# Side-chain replacements in a minibinder against UPF0102 protein MCA0184

The target is UPF0102 protein MCA0184 from Pseudomonadota.

Target sequence: MAVSGSHRPLTGPQAESWTAEYLTARGLRLIERNYRCRLGEIDLVMAEGATLVFVEVRYRSGKRYGGALASVDRHKCRRLLATAQHYMVEHRVTGAVRLDVVAVSPGAAGPQAEWIRNAIEAQ

Starting binder sequence: MSKKKKEFVEYLEKYPDETLDEAKKQIGDNEEKLMSLMTAWGLKNKAKREGISLEEAVKRFEQ

All structures and effects reported here are computed predictions, not experimental measurements.

## Trial 1: Gly42 and Lys46

With histidine in place of both Gly42 and Lys46, the binder scores below the starting design, which remains the running best. Both positions lie in its third helix. Neither design can be placed reliably on the target, so contacts cannot explain the difference.

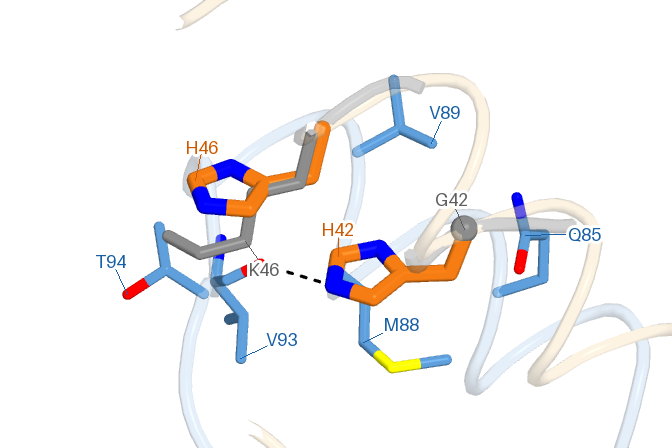
Histidines replacing Gly42 and Lys46 (old residues gray, new orange) are shown with target Gln85, Met88 and Thr94 (blue), the old binder overlaid on the new pose. These views use one predicted model apiece and draw its polar contacts as dashes; some don't hold up in repeat predictions, and the text doesn't count them.

## Trial 2: Thr39

Valine in place of binder Thr39 is predicted to diminish binding and is not kept. It exchanges a hydroxyl for a methyl group in helix 3, but how either version meets the target is uncertain.

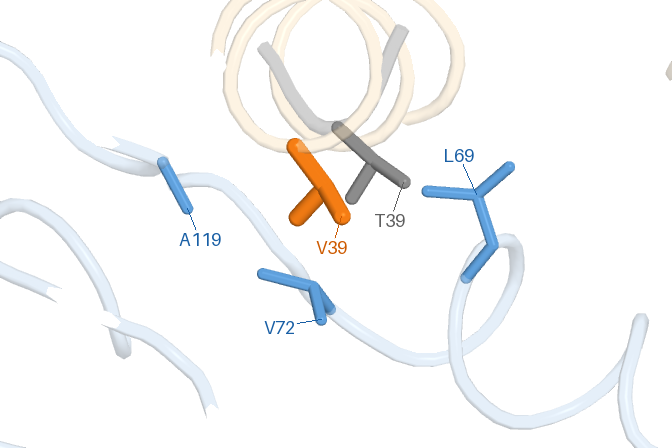
Valine replacing Thr39 is shown with target Leu69, Val72 and Ala119, the old binder overlaid on the new pose.

## Trial 3: Met38 and Leu43

Isoleucine in place of Met38 and valine in place of Leu43 are together predicted to be harmful, and both are dropped. No dependable contacts are available. Both put β-branched side chains into binder helix 3, which may make it less stable.

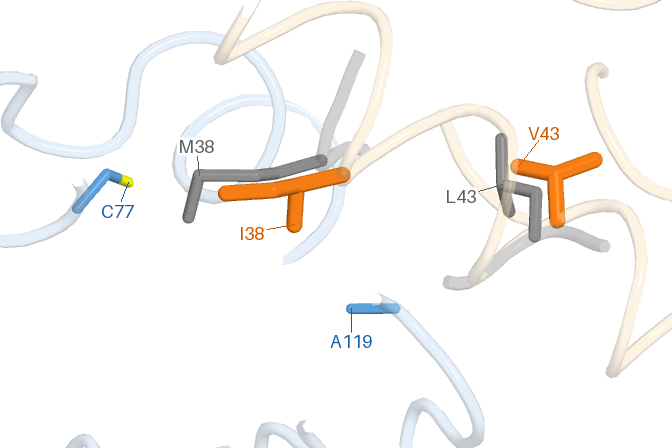
Isoleucine replacing Met38 and valine replacing Leu43 appear with target Cys77 and Ala119, the old binder overlaid on the new pose.

## Trial 4: Asp21 and Gly42

A binder with leucine in place of both Asp21 (helix 2) and Gly42 (helix 3) is predicted to bind worse than the running best. The added hydrophobic surface brings no well-defined binding mode, and the starting design stays.

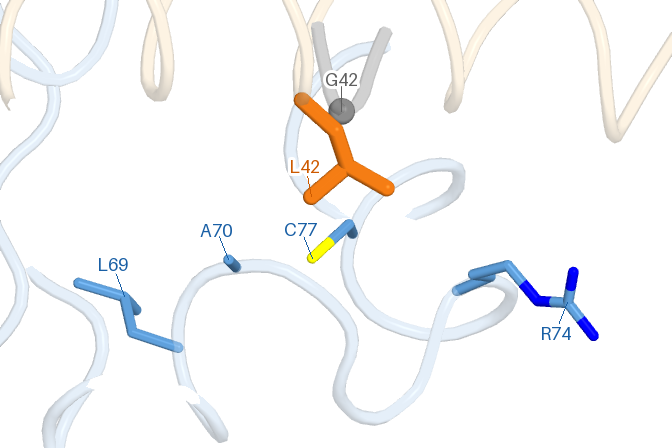
Leucine replacing Gly42 is shown with target Leu69, Arg74 and Cys77, the old binder superposed on the new pose.

## Trial 5: Glu32 and Gly42

Phenylalanine in place of Glu32, with histidine in place of Gly42, is expected to reduce affinity and is not retained. Binder helix 3 gains two rings, but its position on the target remains too uncertain to identify a cause.

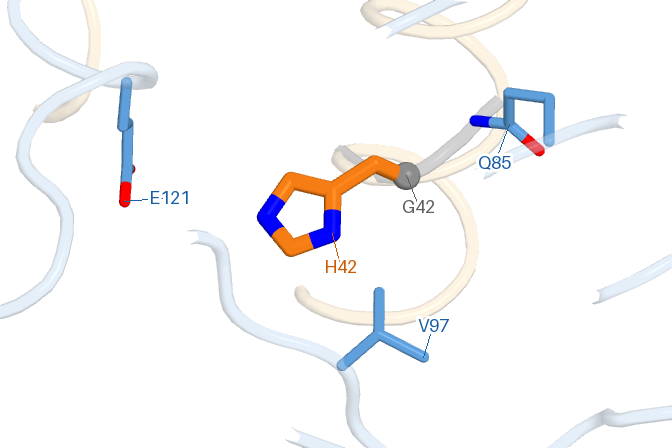
Histidine replacing Gly42 appears with target Gln85, Val97 and Glu121, the old binder superposed on the new pose.

## Trial 6: Met35 and Phe61

The variant with glutamate in place of Met35 and serine in place of Phe61 scores below the running best and is set aside. Binder helices 3 and 4 each lose a hydrophobic side chain. There are no trustworthy contacts to show which loss matters.

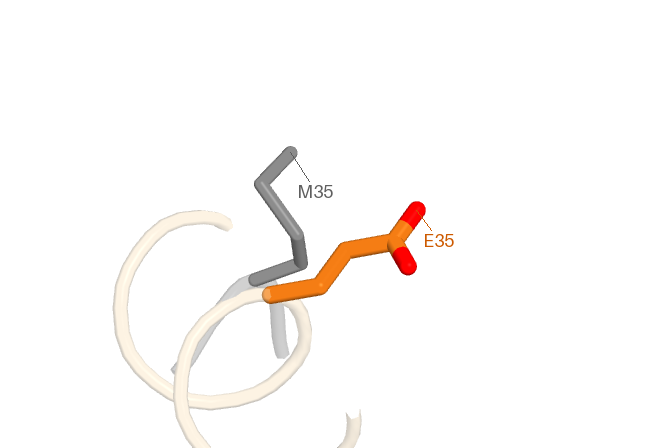
Glutamate replacing Met35 is shown with the old binder overlaid on the new pose and no target residue near enough to draw.

## Trial 7: Leu20

Glutamate in place of Leu20 is predicted to be harmful, so the leucine stays. The replacement puts a charge at a hydrophobic position in binder helix 2, though the interface is unresolved both before and after.

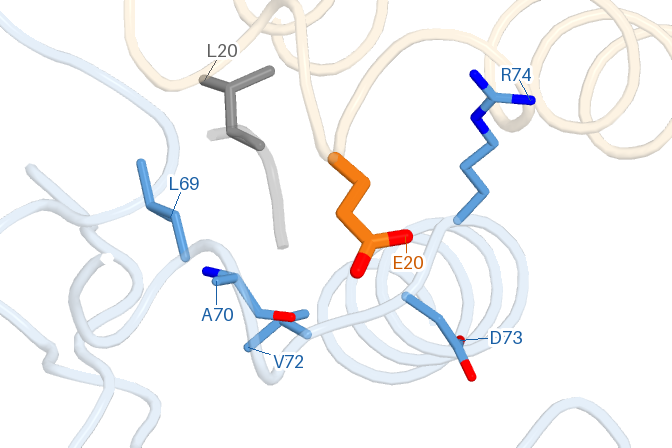
Glutamate replacing Leu20 is shown with target Leu69, Asp73 and Arg74, the old binder overlaid on the new pose.

## Trial 8: Thr39

With isoleucine in place of Thr39, the binder is predicted to bind worse, and the starting design remains the running best. Like valine, isoleucine keeps the branching but lacks the hydroxyl. This suggests that the hydroxyl is useful, although neither variant offers reliable contacts to confirm it.

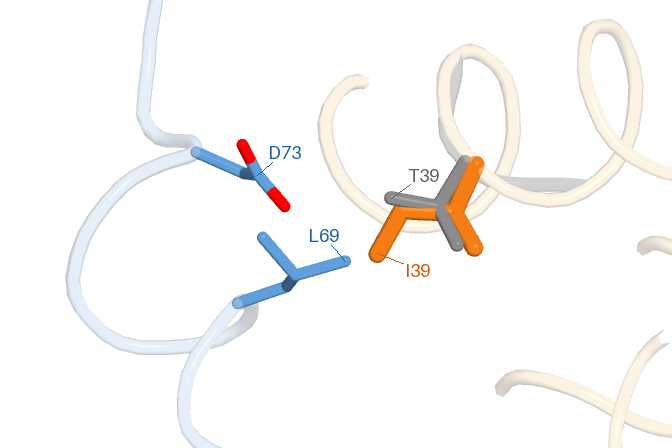
Isoleucine replacing Thr39 appears with target Leu69 and Asp73, the old binder superposed on the new pose.

## Trial 9: Glu32 and Met35

Tyrosine in place of Glu32 and lysine in place of Met35 are jointly predicted to diminish binding, and neither is kept. Binder helix 3 becomes more positive, but with its placement still uncertain, the result has no structural explanation.

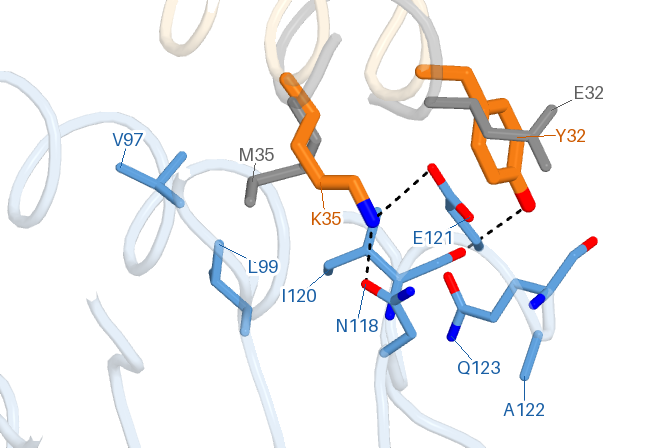
Tyrosine replacing Glu32 and lysine replacing Met35 are shown with target Val97, Leu99, Ile120 and Glu121.

## Trial 10: Lys24 and Phe61

With valine in place of Lys24 and tyrosine in place of Phe61, the binder scores far above the running best. Both replacements are carried forward.

The previously uncertain complex now has a well-defined arrangement. Val24, in binder helix 2, rests against Gln85 in a target helix, while Tyr61, in binder helix 4, lies against Ala96 in a target loop. A compact valine may fit beside the helix more easily than a long, charged lysine, and tyrosine keeps an aromatic ring while adding a hydroxyl suited to partial exposure. Because the two changes come together, neither can be credited alone.

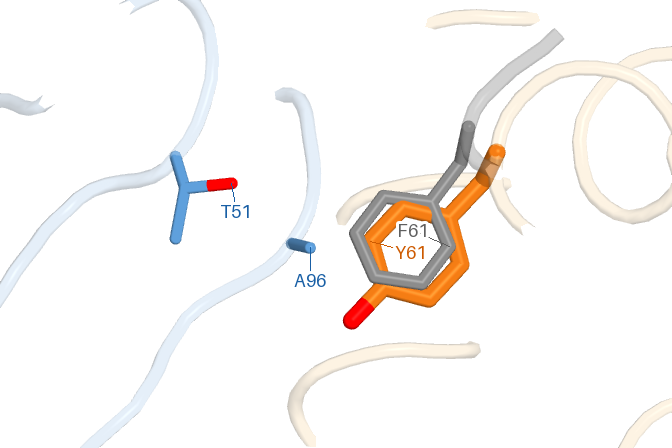
Tyrosine replacing Phe61 is shown with target Thr51 and Ala96.

## Trial 11: Leu20

Serine in place of binder Leu20 is expected to reduce affinity sharply and is not kept. In the running best, the leucine nestles against target Gln85 and Val89; with serine, the binder has no dependable placement. Serine is probably too small and polar to cover this patch, and a need for hydrophobic bulk also fits the glutamate result in trial 7.

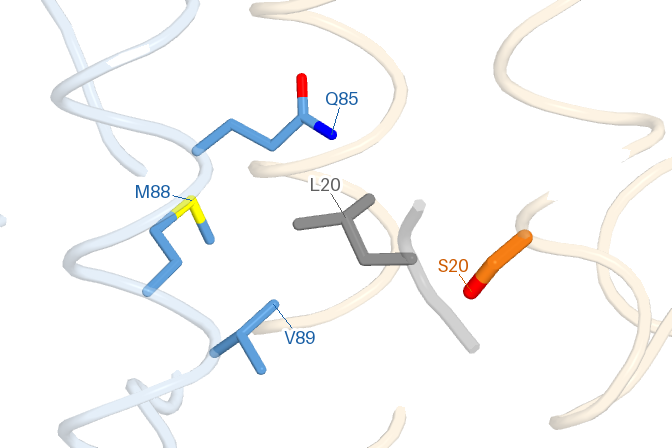
Serine replacing Leu20 appears with target Gln85, Met88 and Val89, the variant overlaid on the earlier pose.

## Trial 12: Asp21

Glutamate in place of binder Asp21 is predicted to boost binding and joins the running best. The aspartate hydrogen-bonds to target Gln85, whereas the glutamate, one methylene longer, makes no persistent target contact. Elsewhere, binder Met38 gains contacts with target Leu81 and Val97. Releasing the hydrogen bond from helix 2 may let helix 3 settle more closely onto these hydrophobic residues, which would make the benefit indirect.

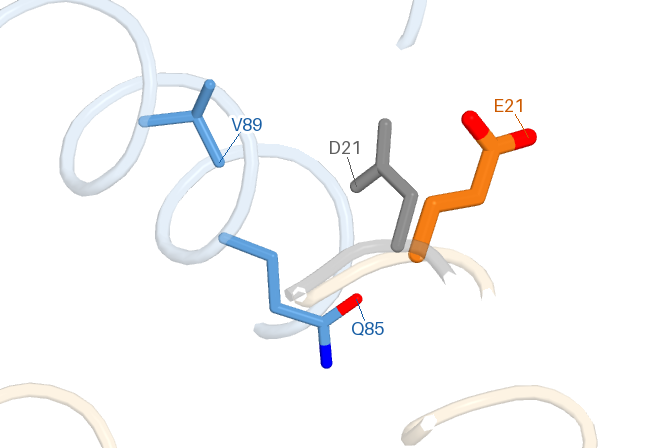
Glutamate replacing Asp21 is shown with target Gln85 and Val89.

## Trial 13: Trp41 and Gly42

Valine in place of Trp41, combined with leucine in place of Gly42, is predicted to be very harmful, and the running best stands. Beforehand, binder Trp41 grazes target Met88, and binder Gly42 forms a backbone-to-backbone hydrogen bond with target Gly95. Afterwards the binding mode is undefined.

Glycine probably allows the two backbones to approach closely. This agrees with the lower ranking of every variant carrying histidine or leucine here, but each includes a second replacement, and the loss of the tryptophan may also contribute.

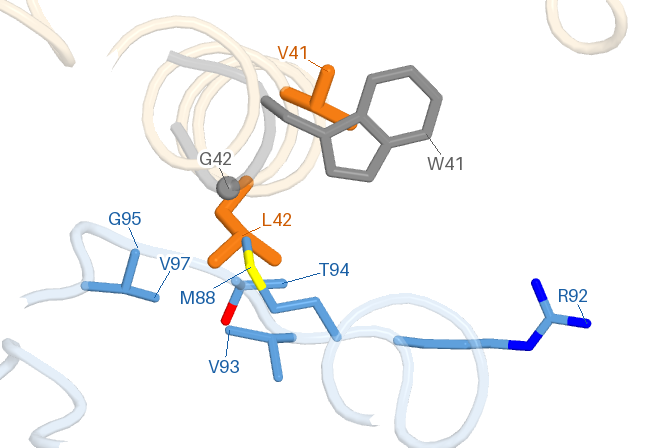
Valine replacing Trp41 and leucine replacing Gly42 appear with target Met88, Thr94 and Gly95, the variant overlaid on the earlier pose.

## Trial 14: Asp29 and Leu43

A binder with isoleucine in place of Asp29 and valine in place of Leu43 scores far below the running best and is discarded. Its original loop residue Asp29 lightly contacts target Arg74 and Arg78, and Leu43 sits against target Gly95. The variant cannot be positioned reliably. Removing a negative charge near two arginines, shortening the leucine, or both could be responsible.

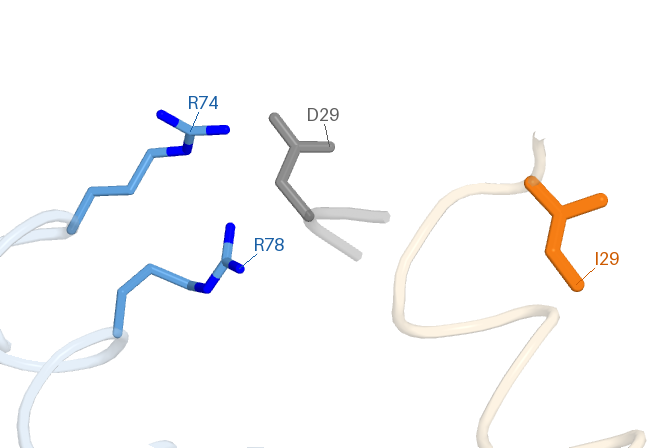
Isoleucine replacing Asp29 is shown with target Arg74 and Arg78, the variant superposed on the earlier pose.

## Trial 15: Glu31 and Met38

Arginine in place of Glu31 and serine in place of Met38 are predicted to diminish binding greatly, so neither is retained. Binder Glu31 forms a salt bridge with target Arg74 and touches Cys77 and Leu81. Binder Met38 lies among target Leu81, Ala84, Gln85, Met88 and Val97. No clear interface survives the change. Charge repulsion and lost hydrophobic packing are both plausible causes, and this trial cannot separate them.

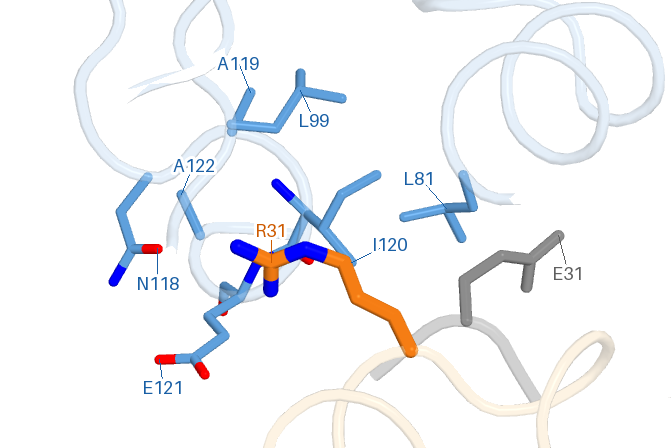
Arginine replacing Glu31 appears with target Leu81, Leu99, Ile120 and Glu121, the variant superposed on the earlier pose.

## Trial 16: Asn30 and Met38

With aspartate in place of Asn30 and isoleucine in place of Met38, the binder is predicted to bind much worse, leaving the running best unchanged. The variant's position on the target is uncertain. Asn30, in a binder loop, has no lasting target contact to lose, so the well-packed Met38 is the likelier source of the drop. A shorter, branched isoleucine may not reach as far, although an effect of the new charge cannot be excluded.

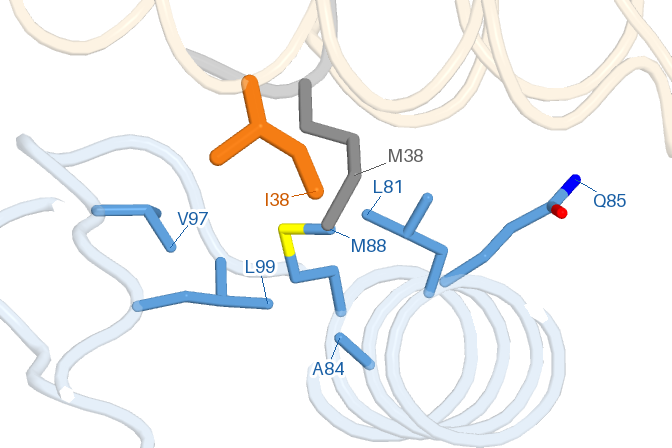
Isoleucine replacing Met38 is shown with target Leu81, Ala84, Gln85, Met88 and Val97.

## Trial 17: Met38

Tyrosine in place of binder Met38 is expected to reduce affinity substantially, and the methionine stays. The binder adopts a different pose, in which the tyrosine contacts target Leu39, Ala82, Gln85, His86 and Val89 and hydrogen-bonds to His86. Of the methionine's partners, only Gln85 remains. The rigid ring probably does not fit the original pocket, and its new contacts do not appear to compensate.

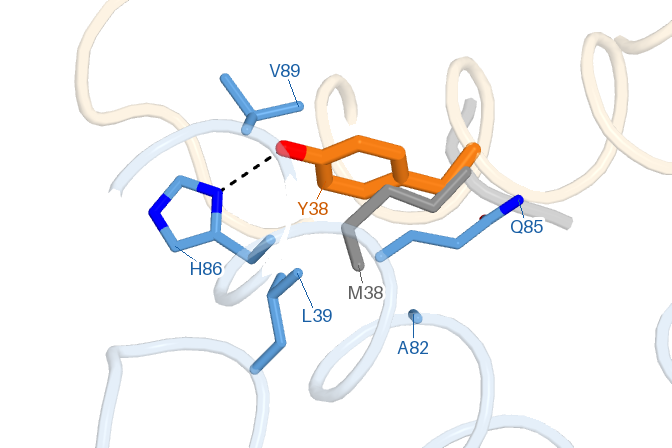
Tyrosine replacing Met38 appears with target Leu39, Ala82, Gln85, His86 and Val89, the old binder overlaid on the new pose.

## Trial 18: Asn45 and Lys46

Methionine in place of Asn45 and glutamine in place of Lys46 are together expected to enhance affinity, and both are carried forward. In binder helix 3, Asn45 hydrogen-bonds to the backbone of target Val93 and rests on Thr94, while Lys46 only brushes target Thr94 and Gly95. After the replacements that hydrogen bond is gone, but Met45 and Gln46 both lie against Thr94. Binder Glu31 also gains a salt bridge with target Arg78. Closer packing on the loop and the added ion pair may outweigh the lost bond, though the share of each replacement is unknown.

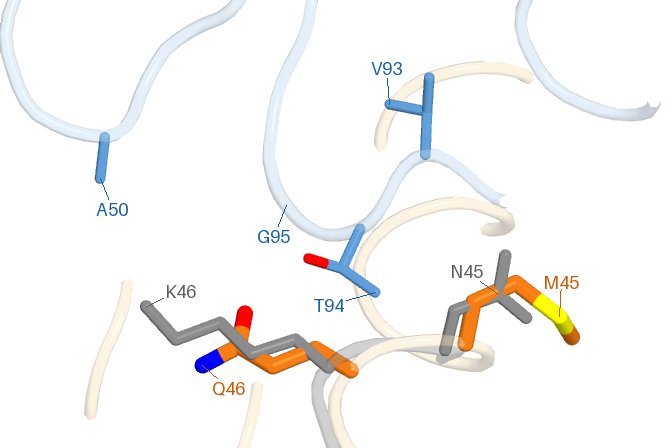
Methionine replacing Asn45 and glutamine replacing Lys46 are shown with target Ala50, Val93, Thr94 and Gly95.

## The highest-ranked design

The trial 18 variant is the best overall and scores far above the starting design, with a confidently predicted interface. It differs from the start by Glu21, Val24, Met45, Gln46 and Tyr61.

Final binder sequence: MSKKKKEFVEYLEKYPDETLEEAVKQIGDNEEKLMSLMTAWGLKMQAKREGISLEEAVKRYEQ

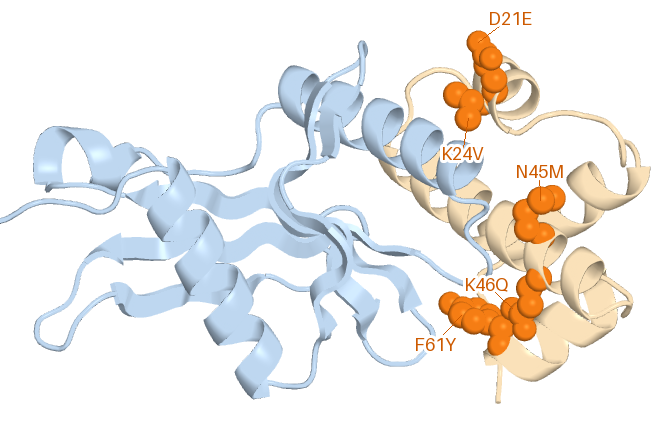
The whole final complex is shown with the target pale blue, the binder pale orange and the side chains that differ from the start as orange spheres.

## What the predictions favor

The predictions favor an interface carried mainly by binder helix 3, with a flexible, unbranched hydrophobic side chain at position 38. Methionine there spans target Leu81, Ala84, Gln85 and Met88 in a helix and Val97 in a strand. Binder Leu34, Met35 and Trp41 extend this patch, and from helix 2, hydrophobic Leu20 and Val24 cover target Gln85, with Leu20 also reaching Val89.

Along the target segment from Arg92 to Val97, the models favor threonine at binder position 39, which hydrogen-bonds to the Val97 backbone, and glycine at 42, which pairs with the Gly95 backbone. Uncharged Met45 and Gln46 of the binder meet target Thr94, and its aromatic Tyr61 meets target Ala96, although all three are supported only by paired replacements. Binder Arg49 adds a hydrogen bond to the backbone of target Arg92.

Complementary charges complete the modelled interface. Acidic residues at binder positions 29 and 31 engage the target's Arg74 and Arg78 patch, and binder Lys5, which is never varied, pairs with target Glu121.

The predictions argue most directly against a polar residue at binder position 20, a bulky ring at 38 and loss of the hydroxyl at 39. Paired replacements also caution against shorter side chains at 38, 41 or 43, any side chain at 42, a charge at 35, and removal of the acids at 29 and 31. Not every hydrogen bond needs preserving: those from positions 21 and 45 are lost in variants that gain packing and are predicted to bind better.